The starting design was an antibody Fv set against a DUF4440 domain-containing protein, with its heavy-chain loops covering a target helix and the neighboring strands and its light-chain loops reaching the adjoining target loops. All structures and outcomes here were computed, not measured.

Target: MDKHPIEIQIEKADKAIMAEDFDTLLGIYTEDAVLVVEPGRNAKGKESIRAAFEAIAIYFKNGLQVRQNGMEILESGDTALVLANTEVTAPNMPVTERKATYVFNRTANGNWLCSIDNSYGHEIIS

Starting design: VH: QVQLVQSGAEVKKPGSSVKVSCKASGGDFFLSDFSWVRQAPGQGLEYLGWIPQFFRPIKYNEKFKGRVTITADKSTSTAYMELSSLRSEDTAVYYCARESLDFESGLLEEYWGQGTMVTVSS VL: DVVMTQSPLSLPVTLGQPASISCRSSQSEPQSKSSTFFYWFQQRPGQSPRRLIYKIYKRDSGVPDRFSGSGSGTDFTLKISRVEAEDVGVYYCMQEGENPSTFGQGTKLEIK

Computed backbone of the complex, before any changes:
Amino acid sequence: MDKHPIEIQIEKADKAIMAEDFDTLLGIYTEDAVLVVEPGRNAKGKESIRAAFEAIAIYFKNGLQVRQNGMEILESGDTALVLANTEVTAPNMPVTERKATYVFNRTANGNWLCSIDNSYGHEIIS
Amino acid sequence: QVQLVQSGAEVKKPGSSVKVSCKASGGDFFLSDFSWVRQAPGQGLEYLGWIPQFFRPIKYNEKFKGRVTITADKSTSTAYMELSSLRSEDTAVYYCARESLDFESGLLEEYWGQGTMVTVSS
Amino acid sequence: DVVMTQSPLSLPVTLGQPASISCRSSQSEPQSKSSTFFYWFQQRPGQSPRRLIYKIYKRDSGVPDRFSGSGSGTDFTLKISRVEAEDVGVYYCMQEGENPSTFGQGTKLEIK
């Protein structure tokens, strides 16, 4: 059964996050992508996103585990909105479910890249 | 300078409750958590619980099953610990601690409040 | 609960001499991988605790390099290469690999 190309990108990103392979991870983002690091704090661009993931890895004591537990993809042309239930855990932490929102854009080559990575969903609304 | 300032000492009767506050100031707290630890007179340290700033699930020491409640107020940067159904063995100094990541250096830093003495006596 | 056992419980040391404190965990591989979630704390007389070491061997900000941590599995050690007068206090190991986090019973370091 063939997966949506965006699902393949998210799986690649999840594996890279857990392996702390930030070179591979950054390949799934557009050049000017925005990552929500925590509510009220964003990282813009690949250099800032790398720094954010390095900090996140330290916070989770190098034991972050991520799993997608449900996903809906709304595709319109070269833009896709992704709504996902993302499970996050680490050693000595409860499993936490986040309602994540991603925006992916299809490049001229046909590849889907993430332009907005908001793992906190509506929690970013102050 | 980063400071954690706790509420003042309290004298309580058995069966009552106490709520200790811990206000953090003087820093840009990034990926930050609060912890609560107590120390009975002449004894070692005992962990009560932990509240992450943005990851919602609070982790409690189950020894206190249903008696401890940890909350936080993001707008005032204040954490709270409430211990109910107090017993004489709950007499202790209660400490808050906060771990934060320094975004500039990438180093983990930990800060402690001054402690709050809670005395439970009839 | 994971029991953390410190040795010795009382440690008189001559100024300028080395000191060593052992800590043994009752579980060899905490659920969360023990090497990441092991700490040393110092509590000077009349003061709040202060973290010295995290991740077994990493010094917290402002901790002098005469403090070092080591260990693996169930056995961990804090060393002070040259004891100074300001090092007087109680030292605690702690694990954060299993809930609840638990501390050792403490080692009182004194200048003899």

With each chain numbered sequentially, heavy-chain F30 lay against target V37, E38, R41 and A55, while heavy-chain L31, D33 and F55 gathered around target Y59. Heavy-chain E99 and light-chain E96 formed salt bridges with target K61. This design was the first baseline.

## Trial 1: Light-chain 32 and 99

With light-chain S32N and N99L, predicted binding was essentially unchanged, and neither was kept. The old residues only grazed target P91 and N92, respectively, and their replacements made no lasting contact. Heavy-chain K59 and light-chain E96 also lost hydrogen bonds to target N92, at no evident net cost.

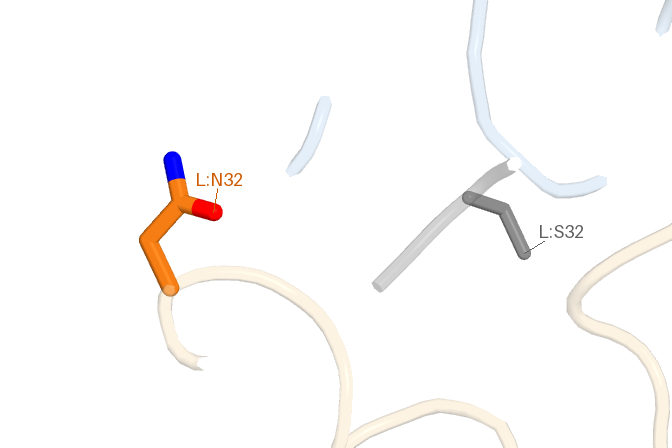
Light-chain S32N, with the old binder laid onto the new pose, the old side chain gray and the new orange; target residues, blue in close-ups, are too distant to appear. Dashes in these pictures mark polar contacts in a single prediction; a bond that most other predictions lack is treated as absent in the text.

## Trial 2: Heavy-chain 101

Heavy-chain L101F was disfavored by the calculation and dropped. The leucine had rested on A55 and I58 of the target helix, whereas the variant could not be placed reliably. A rigid ring may have been too bulky there.

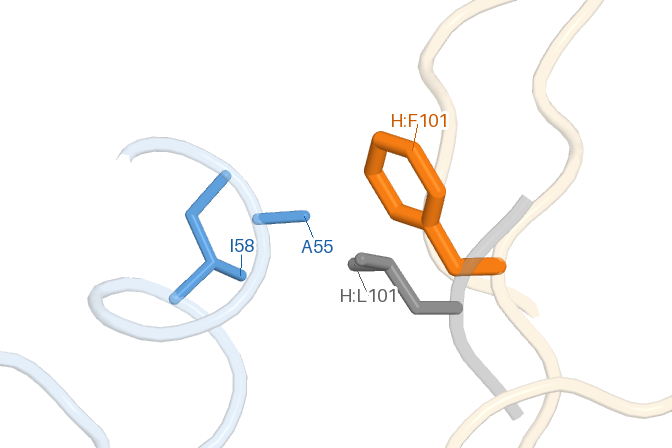
Heavy-chain L101F laid onto the earlier pose, with target A55 and I58.

## Trial 3: Heavy-chain 32

Heavy-chain S32T came out behind in the prediction, so serine stayed. It had no persistent target contact and the variant had no dependable pose, leaving the loss unexplained.

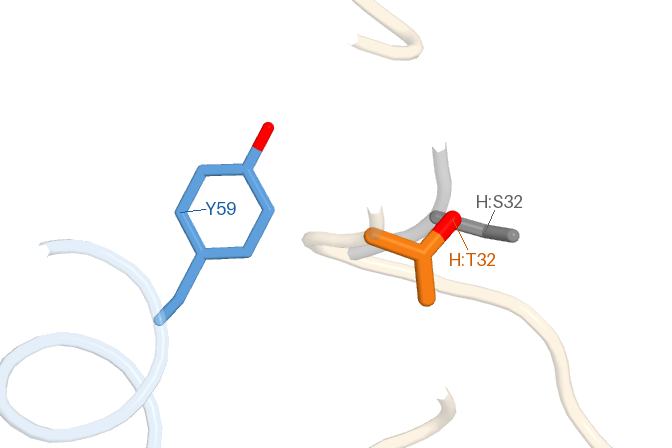
Heavy-chain S32T with target Y59.

## Trial 4: Heavy-chain 30 and 55

The variant with heavy-chain F30E and F55L was expected to be a much weaker binder and was discarded. F30 had covered the patch around target V37 and E38, and F55 had met target Y59, F60, R98 and Y120. No convincing pose remained. Losing aromatic surface or bringing a carboxylate near target E38 could have hurt, but the mutations were not separated.

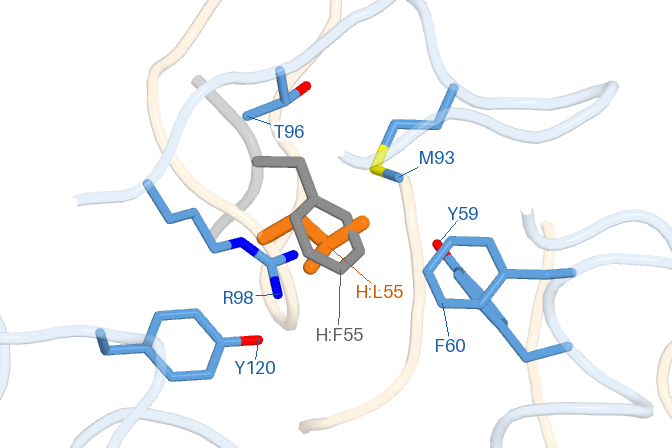
Heavy-chain F55L with target Y59, F60, M93, T96, R98 and Y120.

## Trial 5: Heavy-chain 33 and 108

Heavy-chain D33I and L108F reduced predicted binding, and the baseline stood. D33 had hydrogen-bonded to target Y59, and L108 had leaned on target I58. Isoleucine cannot make a side-chain hydrogen bond and phenylalanine might crowd the helix, though the variant's uncertain placement left both ideas tentative.

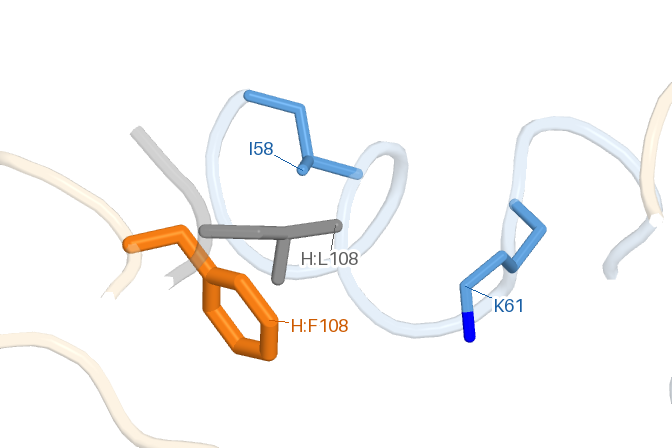
Heavy-chain L108F laid onto the earlier pose, with target I58 and K61.

## Trial 6: Heavy-chain 52, light-chain 36 and 97

Heavy-chain P52D with light-chain T36M and G97S came out ahead in the prediction and became the baseline. Where proline had brushed target Y59, aspartate hydrogen-bonded to it. Light-chain M36 lost the threonine's faint contact with target K61, and light-chain 97 still only skimmed target N92.

Nearby, heavy-chain S32 gained a backbone hydrogen bond to target Y59, heavy-chain F54 shifted from target E38 to I56 and F60, and heavy-chain L31 let go of target E38. Closer engagement of the helix plausibly helped, although no single mutation could be credited.

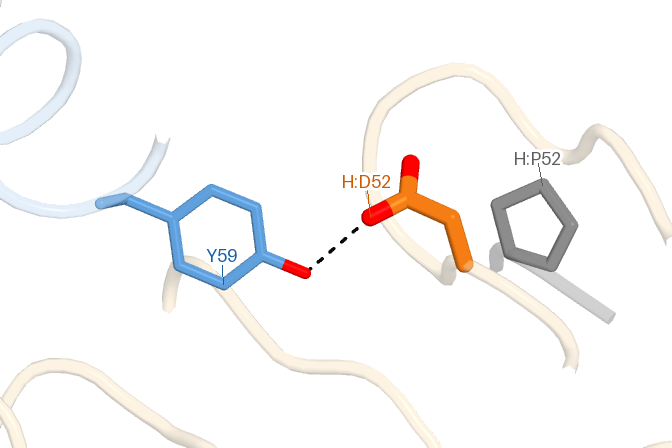
Heavy-chain P52D with target Y59.

## Trial 7: Position 33 in both chains

Heavy-chain D33S and light-chain K33N improved predicted binding, and both were carried forward. The serine kept the aspartate's backbone hydrogen bond to target Y59 and added one through its side chain. The asparagine lightly touched target K61, whereas the lysine had made no steady contact. Either the added bond or less positive charge near K61 may have helped.

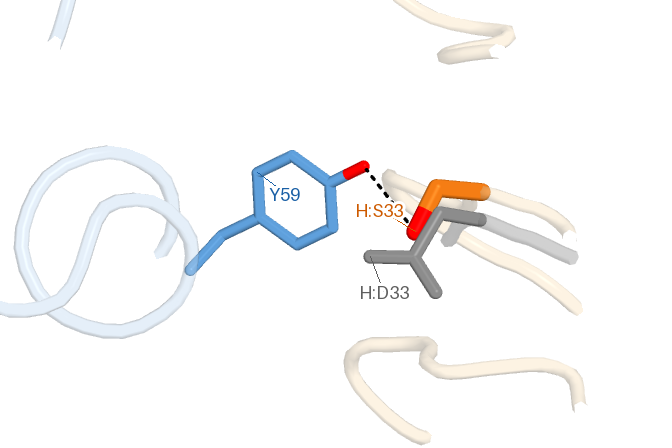
Heavy-chain D33S with target Y59.

## Trial 8: Heavy-chain 30, light-chain 97

The calculation disfavored heavy-chain F30Y paired with light-chain S97P, and the pair was dropped. The tyrosine lost the phenylalanine's hold on target V37 and R41, while proline, like serine, scarcely reached target N92. New contacts from heavy-chain K59 to target N92 and light-chain M36 to target N62 apparently did not compensate.

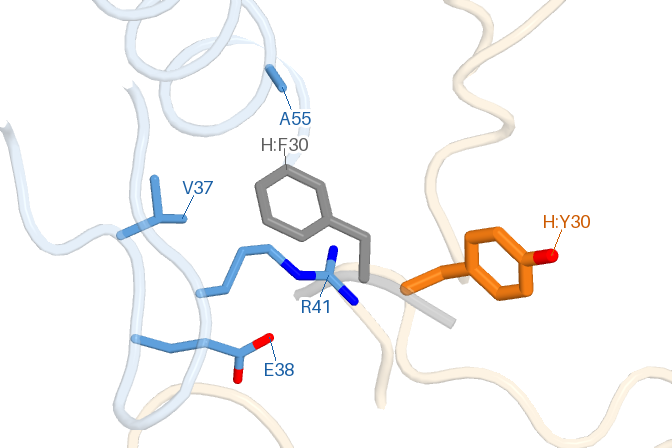
Heavy-chain F30Y with target V37, E38, R41 and A55.

## Trial 9: Heavy-chain 32 again

On this baseline, heavy-chain S32T was favored by the calculation and retained. Serine and threonine made the same backbone hydrogen bond to target Y59, so contacts did not explain the gain. That bond was absent from the baseline of trial 3, suggesting that the extra methyl group suited the loop only once its surroundings had changed.

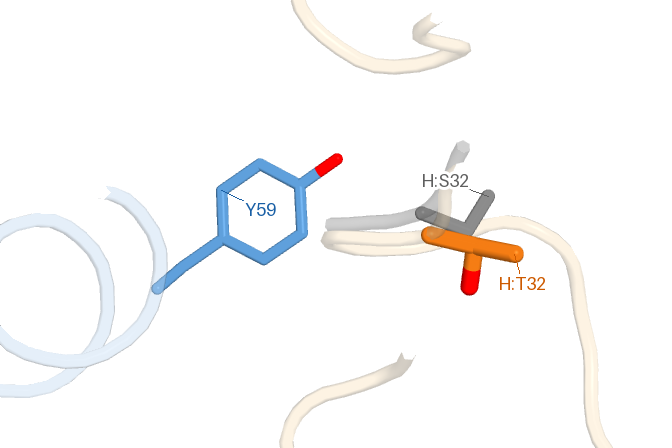
Heavy-chain S32T with target Y59.

## Trial 10: Light-chain 54

Light-chain Y54W left predicted binding about level and was not adopted. Either ring at this framework position lay against target K61. Light-chain Y39 gained a hydrogen bond to that lysine while light-chain K55 lost its packing there, perhaps an even trade.

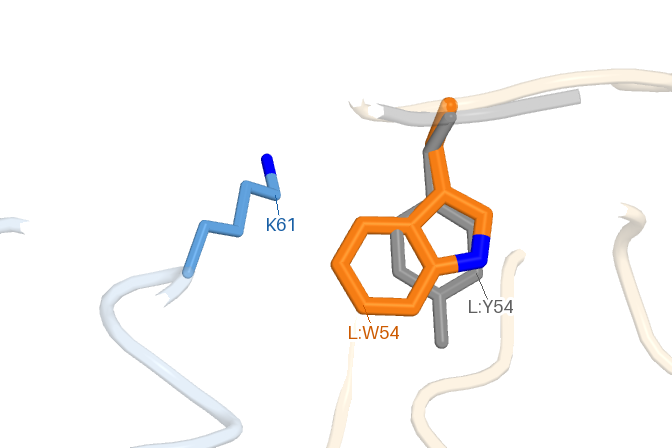
Light-chain Y54W with target K61.

## Trial 11: Heavy-chain 30, light-chain 58

With heavy-chain F30Y and light-chain K58V, the design was expected to be a stronger binder and became the baseline. Tyrosine preserved the packing against target V37, E38 and R41, light-chain 58 had no stable target contact before or after, and heavy-chain F103 left target A55. These contacts offered no clear cause. The contrast with trial 8 suggested that the proline or the earlier background had been the difficulty there.

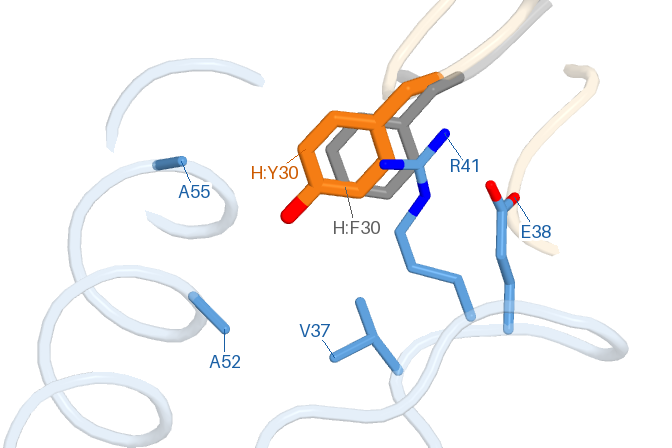
Heavy-chain F30Y with target V37, E38, R41, A52 and A55.

## Trial 12: Heavy-chain 57 and 106, light-chain 99

Heavy-chain P57L and G106L with light-chain N99T came out behind in the prediction, and none was kept. L57 held target P94 but exchanged M93 for T96, L106 settled onto target I58, and T99 added a hydrogen bond to target N92.

Despite further new contacts, heavy-chain F54, F55 and L108 lost their packing on target V37, R98 and I58, respectively, and heavy-chain D28 approached the similarly negative target E38. Those disruptions may have outweighed the gains.

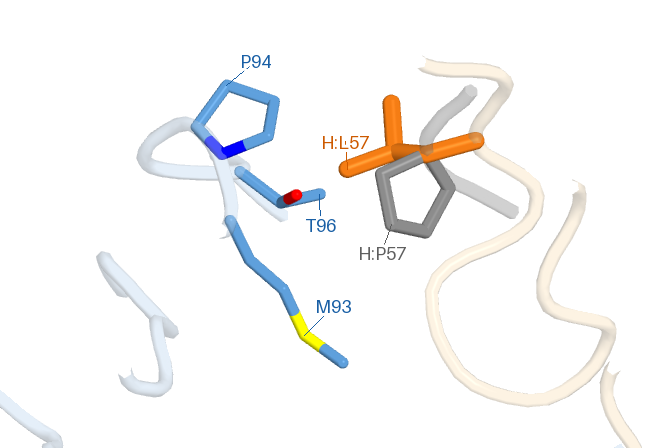
Heavy-chain P57L with target M93, P94 and T96.

## Trial 13: Heavy-chain 32 revisited

Heavy-chain T32K sharply reduced predicted binding, so threonine remained. The backbone hydrogen bond to target Y59 survived, but heavy-chain Y30 traded target V37 for A55, heavy-chain F55 lost target L64 and T96, and heavy-chain R56 neared the positive target R98. The long, charged lysine seemed to unsettle the surrounding interface.

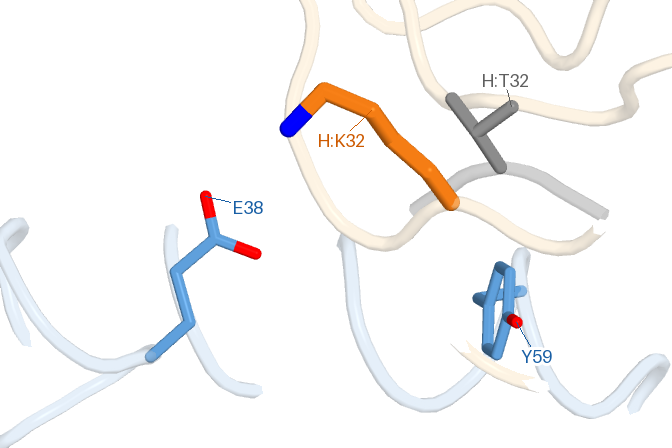
Heavy-chain T32K with target E38 and Y59.

## Trial 14: Light-chain 96 and 98

After light-chain E96D and E98I, predicted binding was about the same, and the baseline held. D96 added a side-chain hydrogen bond to the existing backbone one with target N92, which position 98 still only grazed. Heavy-chain R56 also gained a salt bridge to target E123, without apparent benefit.

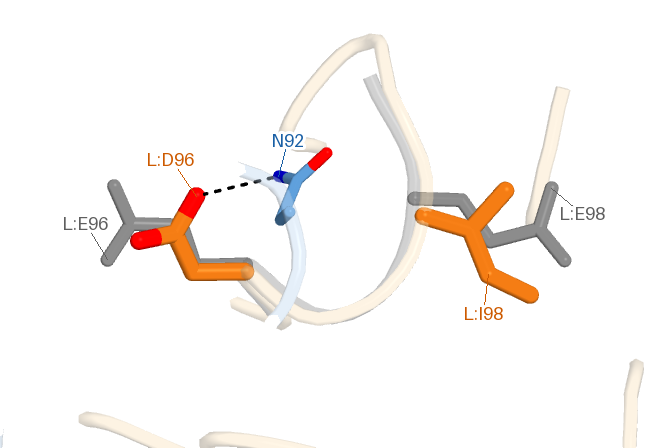
Light-chain E96D and E98I with target N92.

## Trial 15: Light-chain 101

Light-chain S101N made no appreciable difference to predicted binding and was left out. A glancing contact with target N92 became a hydrogen bond, which may simply have replaced one to water.

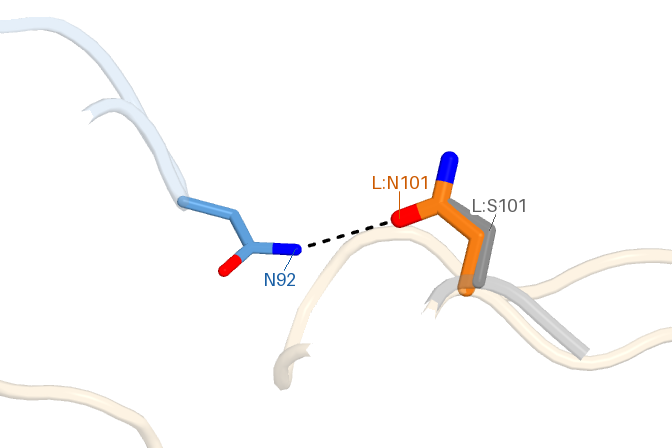
Light-chain S101N with target N92.

## The resulting design

The best design came from trial 11 and stood far ahead of the start in the prediction, with a confidently modelled interface. It carried heavy-chain F30Y, S32T, D33S and P52D, and light-chain K33N, T36M, K58V and G97S.

Final design: VH: QVQLVQSGAEVKKPGSSVKVSCKASGGDFYLTSFSWVRQAPGQGLEYLGWIDQFFRPIKYNEKFKGRVTITADKSTSTAYMELSSLRSEDTAVYYCARESLDFESGLLEEYWGQGTMVTVSS VL: DVVMTQSPLSLPVTLGQPASISCRSSQSEPQSNSSMFFYWFQQRPGQSPRRLIYKIYVRDSGVPDRFSGSGSGTDFTLKISRVEAEDVGVYYCMQESENPSTFGQGTKLEIK

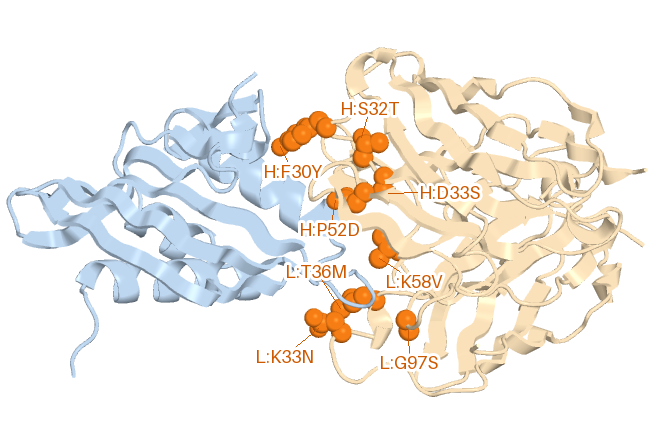
The final complex, with the target pale blue, the binder pale orange and side chains differing from the start as orange spheres.

The predictions favored compact polar residues at heavy-chain 32, 33 and 52 around target Y59, surrounded by hydrophobic packing. Aromatics at heavy-chain 30, 54 and 55 covered target V37, F60 and their neighbors, while leucines at heavy-chain 31, 101 and 108 lined the helix. Acidic heavy-chain D28 and E99 paired with target R41 and K61, and either tyrosine or tryptophan at light-chain 54 could flank that lysine.

Extra hydrogen bonds to target N92 brought no evident predicted gain. The calculation disfavored lysine at heavy-chain 32, phenylalanine at heavy-chain 101, and combinations that removed the rings at heavy-chain 30 and 55 or added bulk beside target I58.